# Side-chain changes in a minibinder against a DUF5655 protein

The starting design was an 82-residue helical minibinder, modelled against a DUF5655 domain-containing protein from Candidatus Marsarchaeota group 1. All structures and binding effects below are computed predictions, and experiments might show something different.

Target sequence: MSVVFDRLPEEKKKLVSQIRAAIMELDKDILEQVRPHRIVYSKGFAMRDFAELVLERGKVVLRTLSRNYTKTIEIRSAEDIEKALQEAKSALLFV

Starting design: NLPEEVFEKVKKIAGLDSDKLYEEIGKILKGVPPKDLEKSYEYFEKKRDEVSAIAGQSEEAFQLDEALNATVTLLSDALNSQ

Modelled complex:
């Protein structure tokens, strides 16, 4: 887990682990790259990033990139994970 | 005014790829004293929200939105490290 996420309360660390696993299940070619300040997702090394996980003042946030726009989803619960996955699926189609 | 000076620097590097963008914003933010981090976060959170509302209208707005998101993220991380 990235250094930024290591300081989270255990409940939020569990949510981060859950959303990370769920994103990797979307497609066999997804690459996860852990950076000091975020976790980044792409389809293969040559493709643009389609999603990233970050913290904003203790909030776990998934940002998705789709063509020329960004969507932001705060992950507070398992219900938010499902919403975030639908947005990530959409972004994956349009990288 | 320090946040506006930082914003002008961020605008000049909007459009870089994601990894390079985070790297360059990190360098810019080293110029922000710890005592100014909270006000800078508030300034950039507001700027990001304003630009995000129009990010779909042009490539320039989308690129600036990406840069502002990175700025907010890095400021949040700096505040968390205090």
């Amino acid at each position: 887990m990235s250094v930024v996420f290591d300081r989270l309360p255990e409940e939020k660390k569990k949510l981060v682990s859950q959303i990370r696993a769920a994103i990797m299940e979307l497609d066999k070619d997804i690459l996860e790259q852990v950076r000091p300040h975020r976790i980044v997702y792409s389809k293969g090394f040559a493709m643009r990033d389609f999603a990233e996980l970050v913290l904003e003042r203790g909030k776990v946030v998934l940002r998705t990139l789709s063509r020329n726009y960004t969507k932001t989803i705060e992950i507070r619960s398992a219900e938010d994970i499902e919403k975030a996955l639908q947005e990530a699926k959409s972004a994956l189609l349009f990288v | 005014n320090l946040p506006e000076e930082v914003f002008e620097k961020v605008k000049k590097i909007a459009g870089l790829d994601s990894d390079k963008l985070y790297e360059e914003i990190g360098k810019i933010l080293k110029g922000v004293p710890p005592k100014d981090l909270e006000k800078s976060y508030e300034y950039f959170e507001k700027k990001r929200d304003e630009v995000s509302a129009i990010a779909g209208q042009s490539e320039e707005a989308f690129q600036l939105d990406e840069a502002l998101n990175a700025t907010v993220t890095l400021l949040s991380d700096a505040l968390n490290s205090q």

The binder sat across the target's strands and neighbouring loops. Its helix 2 met target R35, R38 and E52, while helix 3 formed salt bridges with target E56 and R57. Helix 4 ran along the site, from target L65 past R63 and V54 to H37. Each variant was made from the running best and compared with it.

## 1. T73D

With T73D, in helix 4, predicted affinity was far lower. The threonine had packed against target V54 and hydrogen-bonded to target R63, whereas the variant had no reliable pose. Aspartate lacks threonine's methyl group, and burying a charge beside valine was probably costly. The starting design remained the running best.

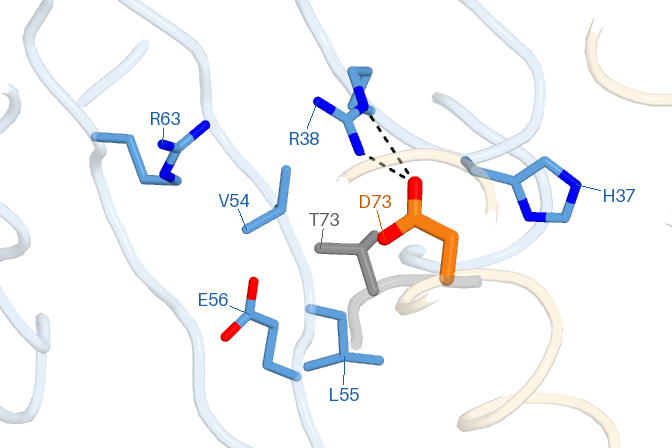
T73D near target V54, E56 and R63, with the old side chain gray, the new one orange and target residues blue. These views use one predicted model apiece and draw its polar contacts as dashes; the description keeps to bonds found in a majority of the models.

## 2. S18K and G56S

S18K in helix 2 and G56S in helix 3 together scored above the starting design. Binder S18 had hydrogen-bonded to target R38; the longer lysine lay against that arginine, despite their like charges, and formed a salt bridge with target E52. Binder G56 had only grazed target N68, while serine made a backbone hydrogen bond with target R67. Either change could have helped, and both were carried forward.

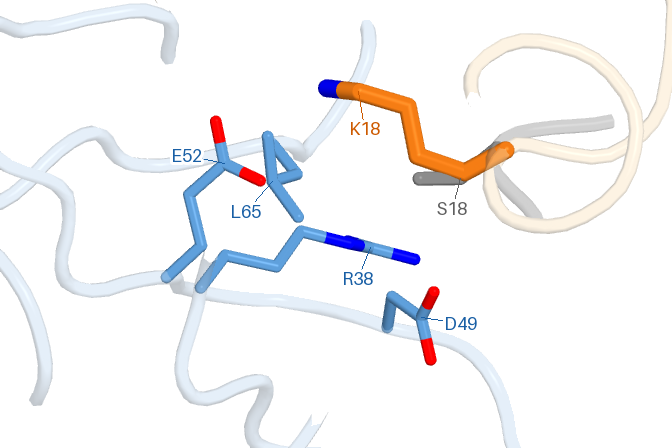
S18K with target R38, D49 and E52.

## 3. N69D

The predicted effect of N69D, in helix 4, was strongly negative. Asparagine had rested against target R63 and hydrogen-bonded to it, but aspartate left the binding pose uncertain. An acid might seem a natural partner for arginine, yet target E52 and E56 also lay nearby and may have repelled it. The change was dropped.

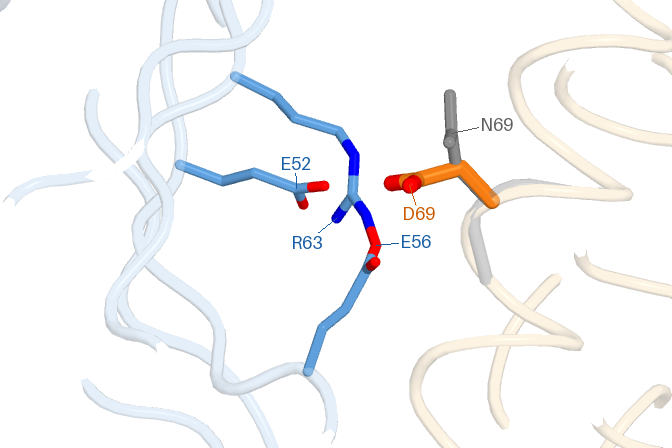
N69D laid onto the earlier pose, beside target E52, E56 and R63.

## 4. Y22E and L79R

Combining Y22E in helix 2 with L79R in helix 4 made predicted affinity much lower. Binder Y22 had packed against target R38, and binder L79 against target R57; the variant found no dependable placement. Arginine's long stem offers a surface for rings and nonpolar groups, so either replacement may have sacrificed useful packing. Neither was kept.

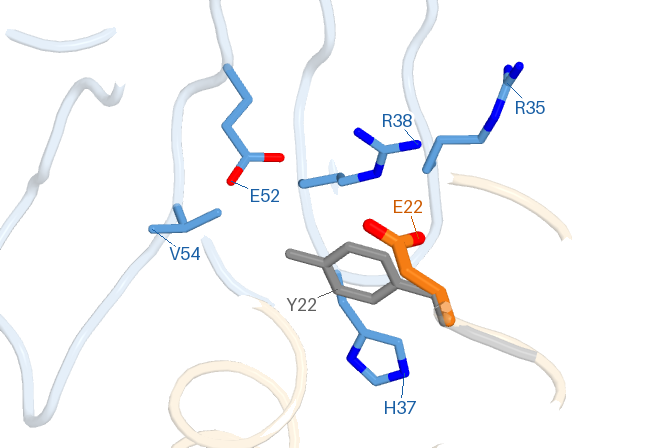
Y22E laid onto the earlier pose, near target R35, H37, R38 and E52.

## 5. K18E and Y41Q

The variant with K18E in helix 2 and Y41Q in helix 3 scored far below the running best and was discarded. No convincing complex emerged. Reversing the charge at binder position 18 removed the partner of target E52, while glutamine took away the ring that had covered target R57. Either loss could explain the result.

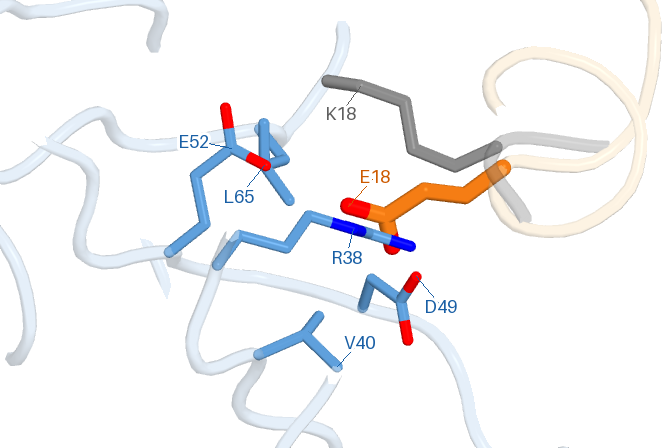
K18E laid onto the earlier pose, near target R38, D49 and E52.

## 6. D65F

Predicted affinity was higher with D65F, in helix 4, and this variant became the running best. Aspartate had made no lasting target contact, but phenylalanine packed against target T70, plausibly adding buried nonpolar surface.

Other contacts shifted too. Binder S52 gained a hydrogen bond to target T70, and binder N69 one to target E52, though it stopped packing against target R63. Binder K18 switched its salt bridge from target E52 to D49, and binder D19 lost its bridge to target R38.

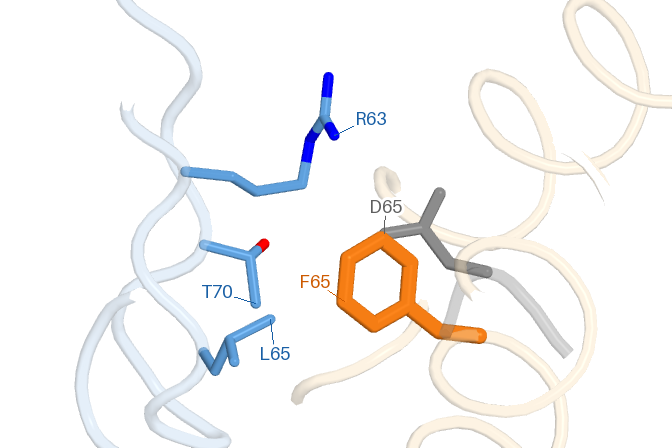
D65F with target R63, L65 and T70.

## 7. E4D and D77E

E4D in helix 1 and D77E in helix 4 had a positive predicted effect, and both were kept. Binder position 4 made no steady target contact in either form. Binder D77 had by now only brushed target H37 and L55, whereas the longer glutamate packed against H37 and hydrogen-bonded to it. Binder S76 lost a hydrogen bond to the target L55 backbone. Extra reach is a plausible explanation, although D77E was not tested alone.

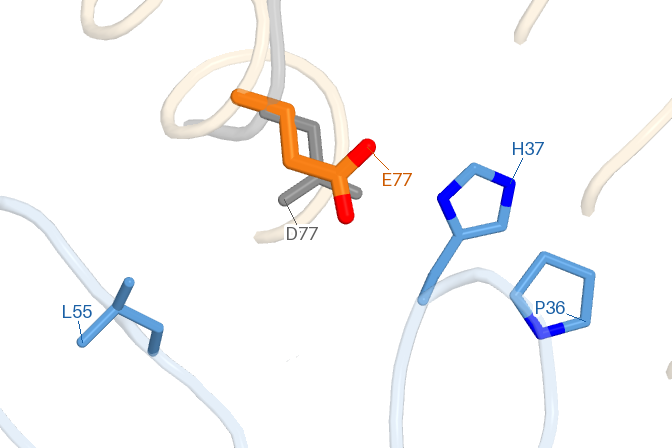
D77E with target P36, H37 and L55.

## 8. F62A

F62A, in helix 4, scored far below the running best and was rejected. The ring had lain across target loop residues L65, S66 and R67, and without it the binder could not be placed reliably. Alanine's lone methyl group was presumably too small to cover that surface.

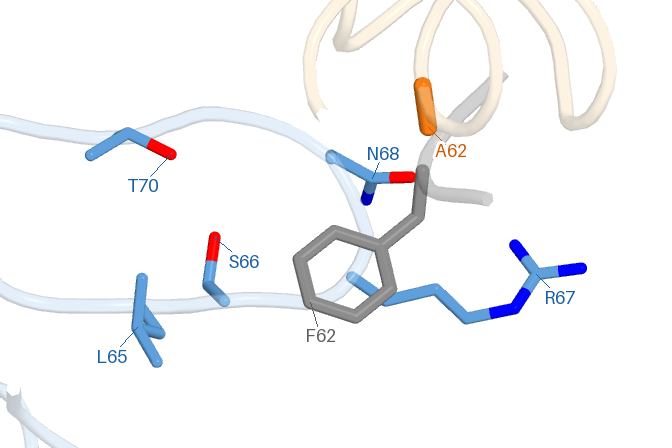
F62A near target L65, S66 and R67.

## 9. L74D and E77R

With L74D and E77R, both in helix 4, predicted affinity was lower, so neither was retained. Binder L74 had packed against target H37; aspartate instead hydrogen-bonded to it and formed a salt bridge with target R38. Binder R77 kept glutamate's contacts with H37 and added a hydrogen bond to the target P36 backbone. These gains do not explain the result, though stripping water from the new charged groups may have cost more than they returned.

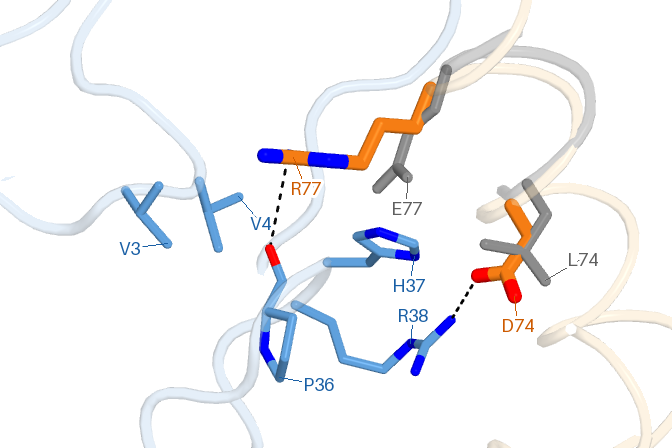
E77R and L74D with target P36, H37 and R38.

## 10. Y41W and S58Q

Y41W in helix 3, paired with S58Q in the following loop, had a negative predicted effect. Tryptophan packed against target R57 as tyrosine had, and binder position 58 still only skimmed target R67. Binder S76, however, exchanged its hydrogen bond to the R57 backbone for a packing contact, perhaps because the larger ring disturbed the fit. Both changes were dropped.

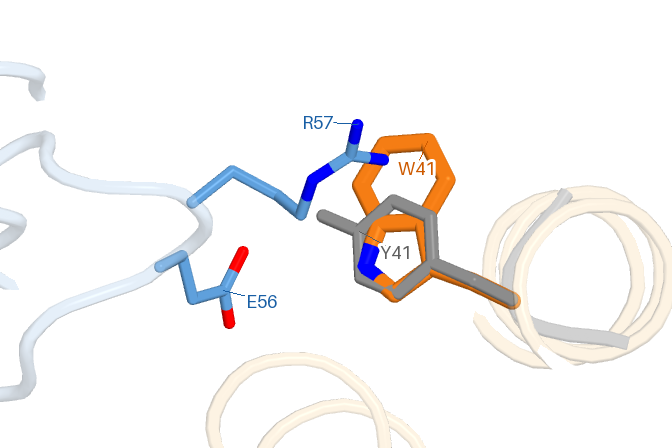
Y41W beside target E56 and R57.

## 11. Y41F and E77D

Y41F in helix 3 and E77D in helix 4 scored below the running best and were set aside. Phenylalanine still covered target R57, and aspartate kept both packing and a hydrogen bond with target H37. Binder S76 regained its bond to the target L55 backbone, but binder E45 came close to the like-charged target E56. That repulsion may have mattered, though the contacts give no clear cause.

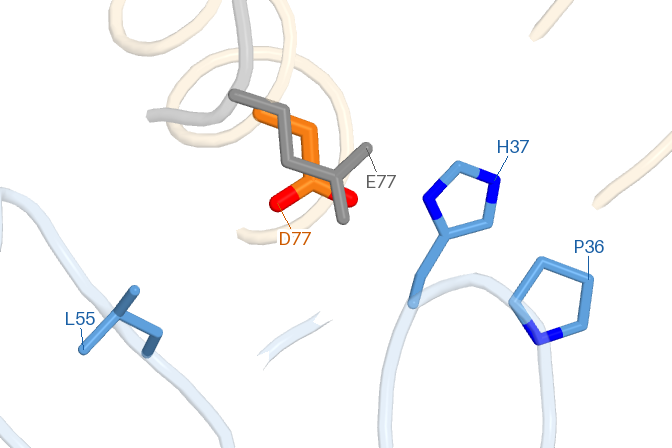
E77D with target P36, H37 and L55.

## 12. R48Q and F62M

Predicted affinity was far lower for R48Q in helix 3 with F62M in helix 4, and neither was kept. The variant's pose was unresolved. Neutral glutamine could not reproduce binder R48's salt bridge to target E56, and flexible methionine replaced the flat ring on target L65, S66 and R67. This fitted the result for F62A, but the lost charge could equally have been responsible.

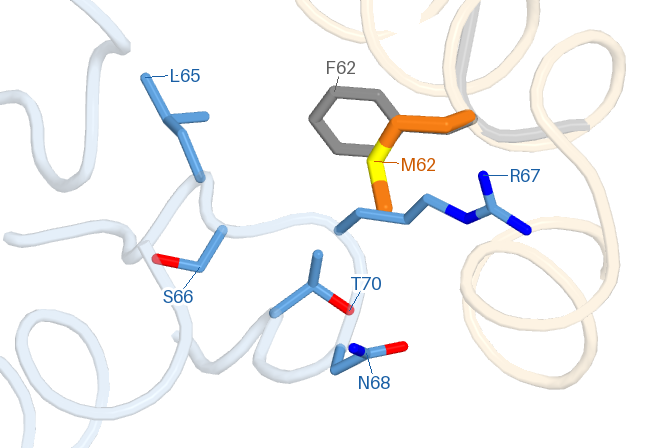
F62M laid onto the earlier pose, near target L65, S66 and R67.

## 13. L74H

The predicted effect of L74H, in helix 4, was negative, so leucine stayed. Both side chains packed against target H37, leaving no obvious lost contact. Together with the variant containing L74D, this suggested that a nonpolar residue suited the spot better than a polar one.

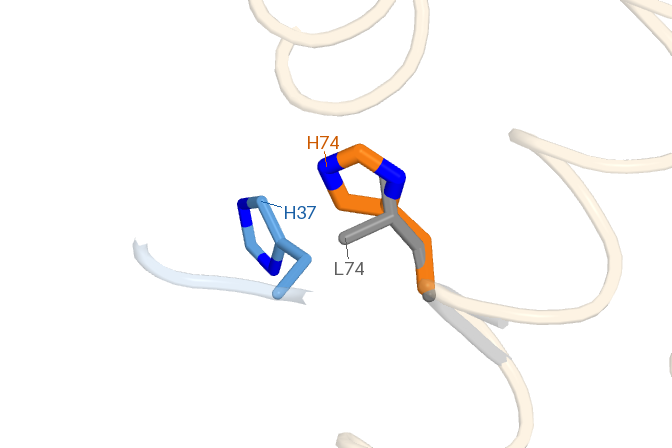
L74H beside target H37.

## 14. A61I

A61I, in helix 4, scored about level with the running best and was not adopted. Neither alanine nor isoleucine touched the target consistently, so the added bulk apparently had nothing to engage.

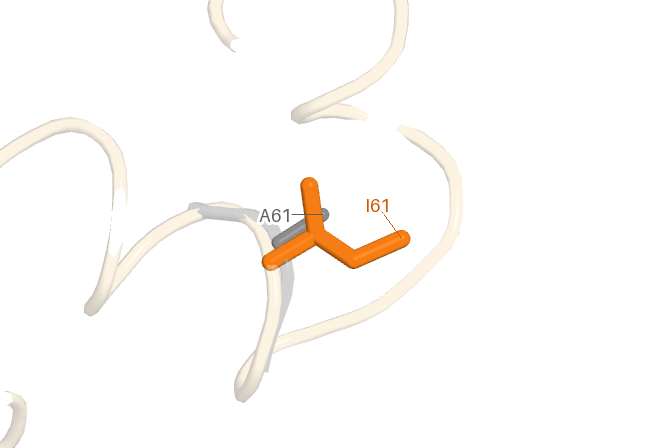
A61I, with no target residue close enough to be drawn.

## 15. F65K and N69Y

Together, F65K and N69Y in helix 4 made predicted affinity much lower. Lysine only grazed target T64 and T70, giving up phenylalanine's packing, and binder S52 lost its hydrogen bond to T70. The new tyrosine leaned against target R63 but lacked asparagine's hydrogen bonds to target E52 and R63. A new bond from binder Y41 to target E56 apparently could not compensate, and the pair was discarded.

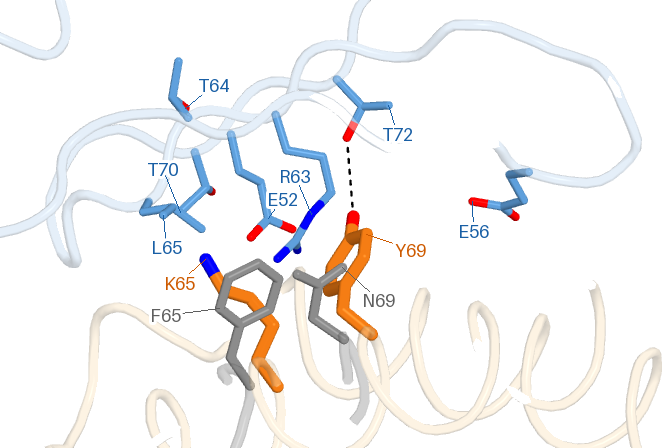
N69Y and F65K with target E52, R63, L65 and T70.

## 16. S52V and E59P

S52V in helix 3 and E59P in helix 4 scored below the running best and were not kept. The binder took a different pose, losing the serine's hydrogen bond to target T70 and the glutamate's salt bridge to target R67. Valine only brushed target R35 and M47, and proline target F45. Neither new side chain could make those polar interactions, which may have helped set the orientation.

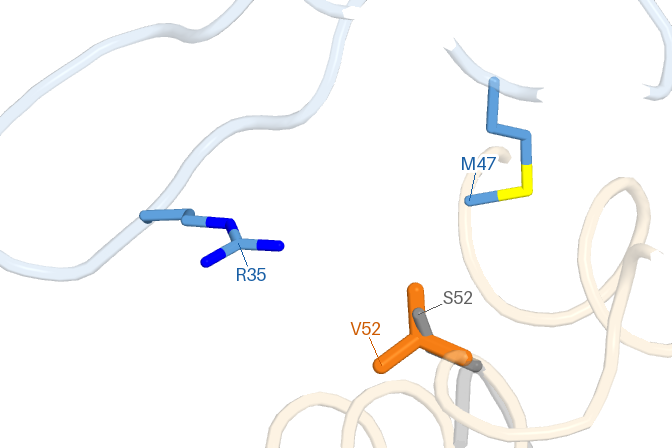
S52V near target R35 and M47, with the old binder laid onto the new pose.

## 17. A55Y

Predicted affinity was lower with A55Y, in helix 3, and alanine was retained. It had scarcely reached target R67, whereas tyrosine packed along target R67 to T70 and hydrogen-bonded to the backbone of target S66, Y69 and T70. However, binder S52 lost its bond to T70, and binder F62 lost its packing on target L65 and S66. The large ring seems to have displaced more useful contacts.

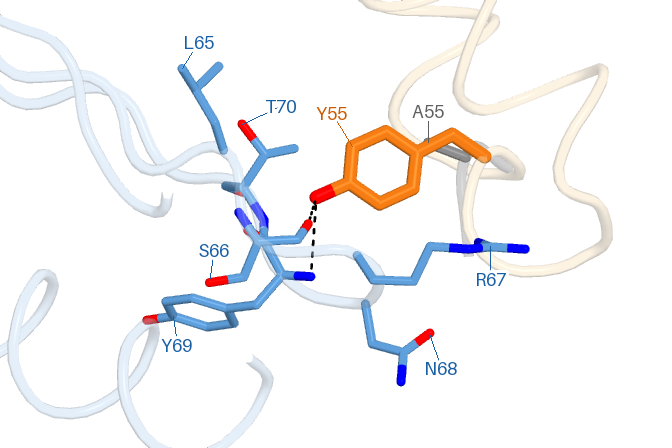
A55Y with target residues L65 through T70.

## 18. S52D and S76K

S52D in helix 3 with S76K in helix 4 had a strongly negative predicted effect, and both were dropped. Binder S52 had hydrogen-bonded to target T70, and binder S76 to the target R57 backbone; the variant had no trustworthy pose. Larger, charged groups may have fitted poorly at either close contact.

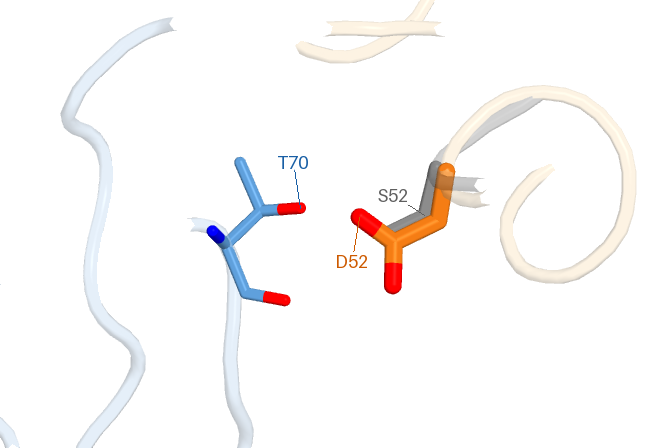
S52D laid onto the earlier pose, beside target T70.

## The final design

The overall best was variant 7, carrying E4D, S18K, G56S, D65F and D77E. Its predicted affinity was far higher than the starting design's, and its interface was modelled with confidence.

Final design: NLPDEVFEKVKKIAGLDKDKLYEEIGKILKGVPPKDLEKSYEYFEKKRDEVSAIASQSEEAFQLFEALNATVTLLSEALNSQ

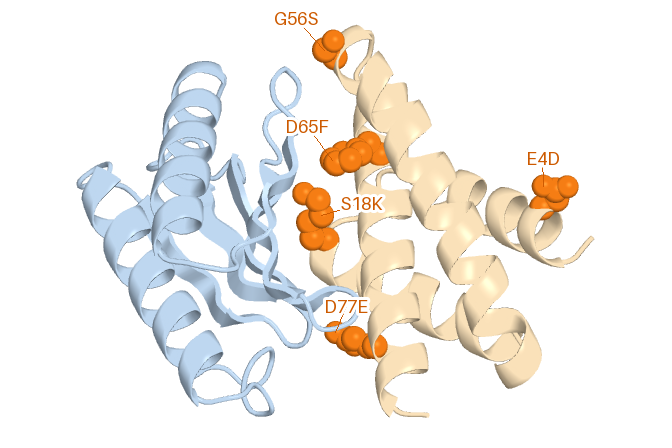
The final complex, with the target pale blue, the binder pale orange and side chains that differ from the start as orange spheres.

## What this target wants from a binder

The predictions favored aromatic packing on the target loop from L65 to T70, supplied by binder F62 and F65. They also favored neutral polar residues at binder N69 and T73, near target R63, and leucine at binder position 74, against target H37.

Evidence from paired changes was less specific. It supported binder Y22 against target R38, binder Y41 and L79 against target R57, and small serines at binder positions 52, 56 and 76. The supported charges were binder K18, R48, E59 and E77, facing target D49, E56, R67 and H37 respectively.

The predictions argued against aspartate at binder positions 69 and 73, even with a target arginine nearby, and against shrinking binder F62 or crowding its neighbourhood with a ring at position 55. They favored new contacts that left the main packing intact.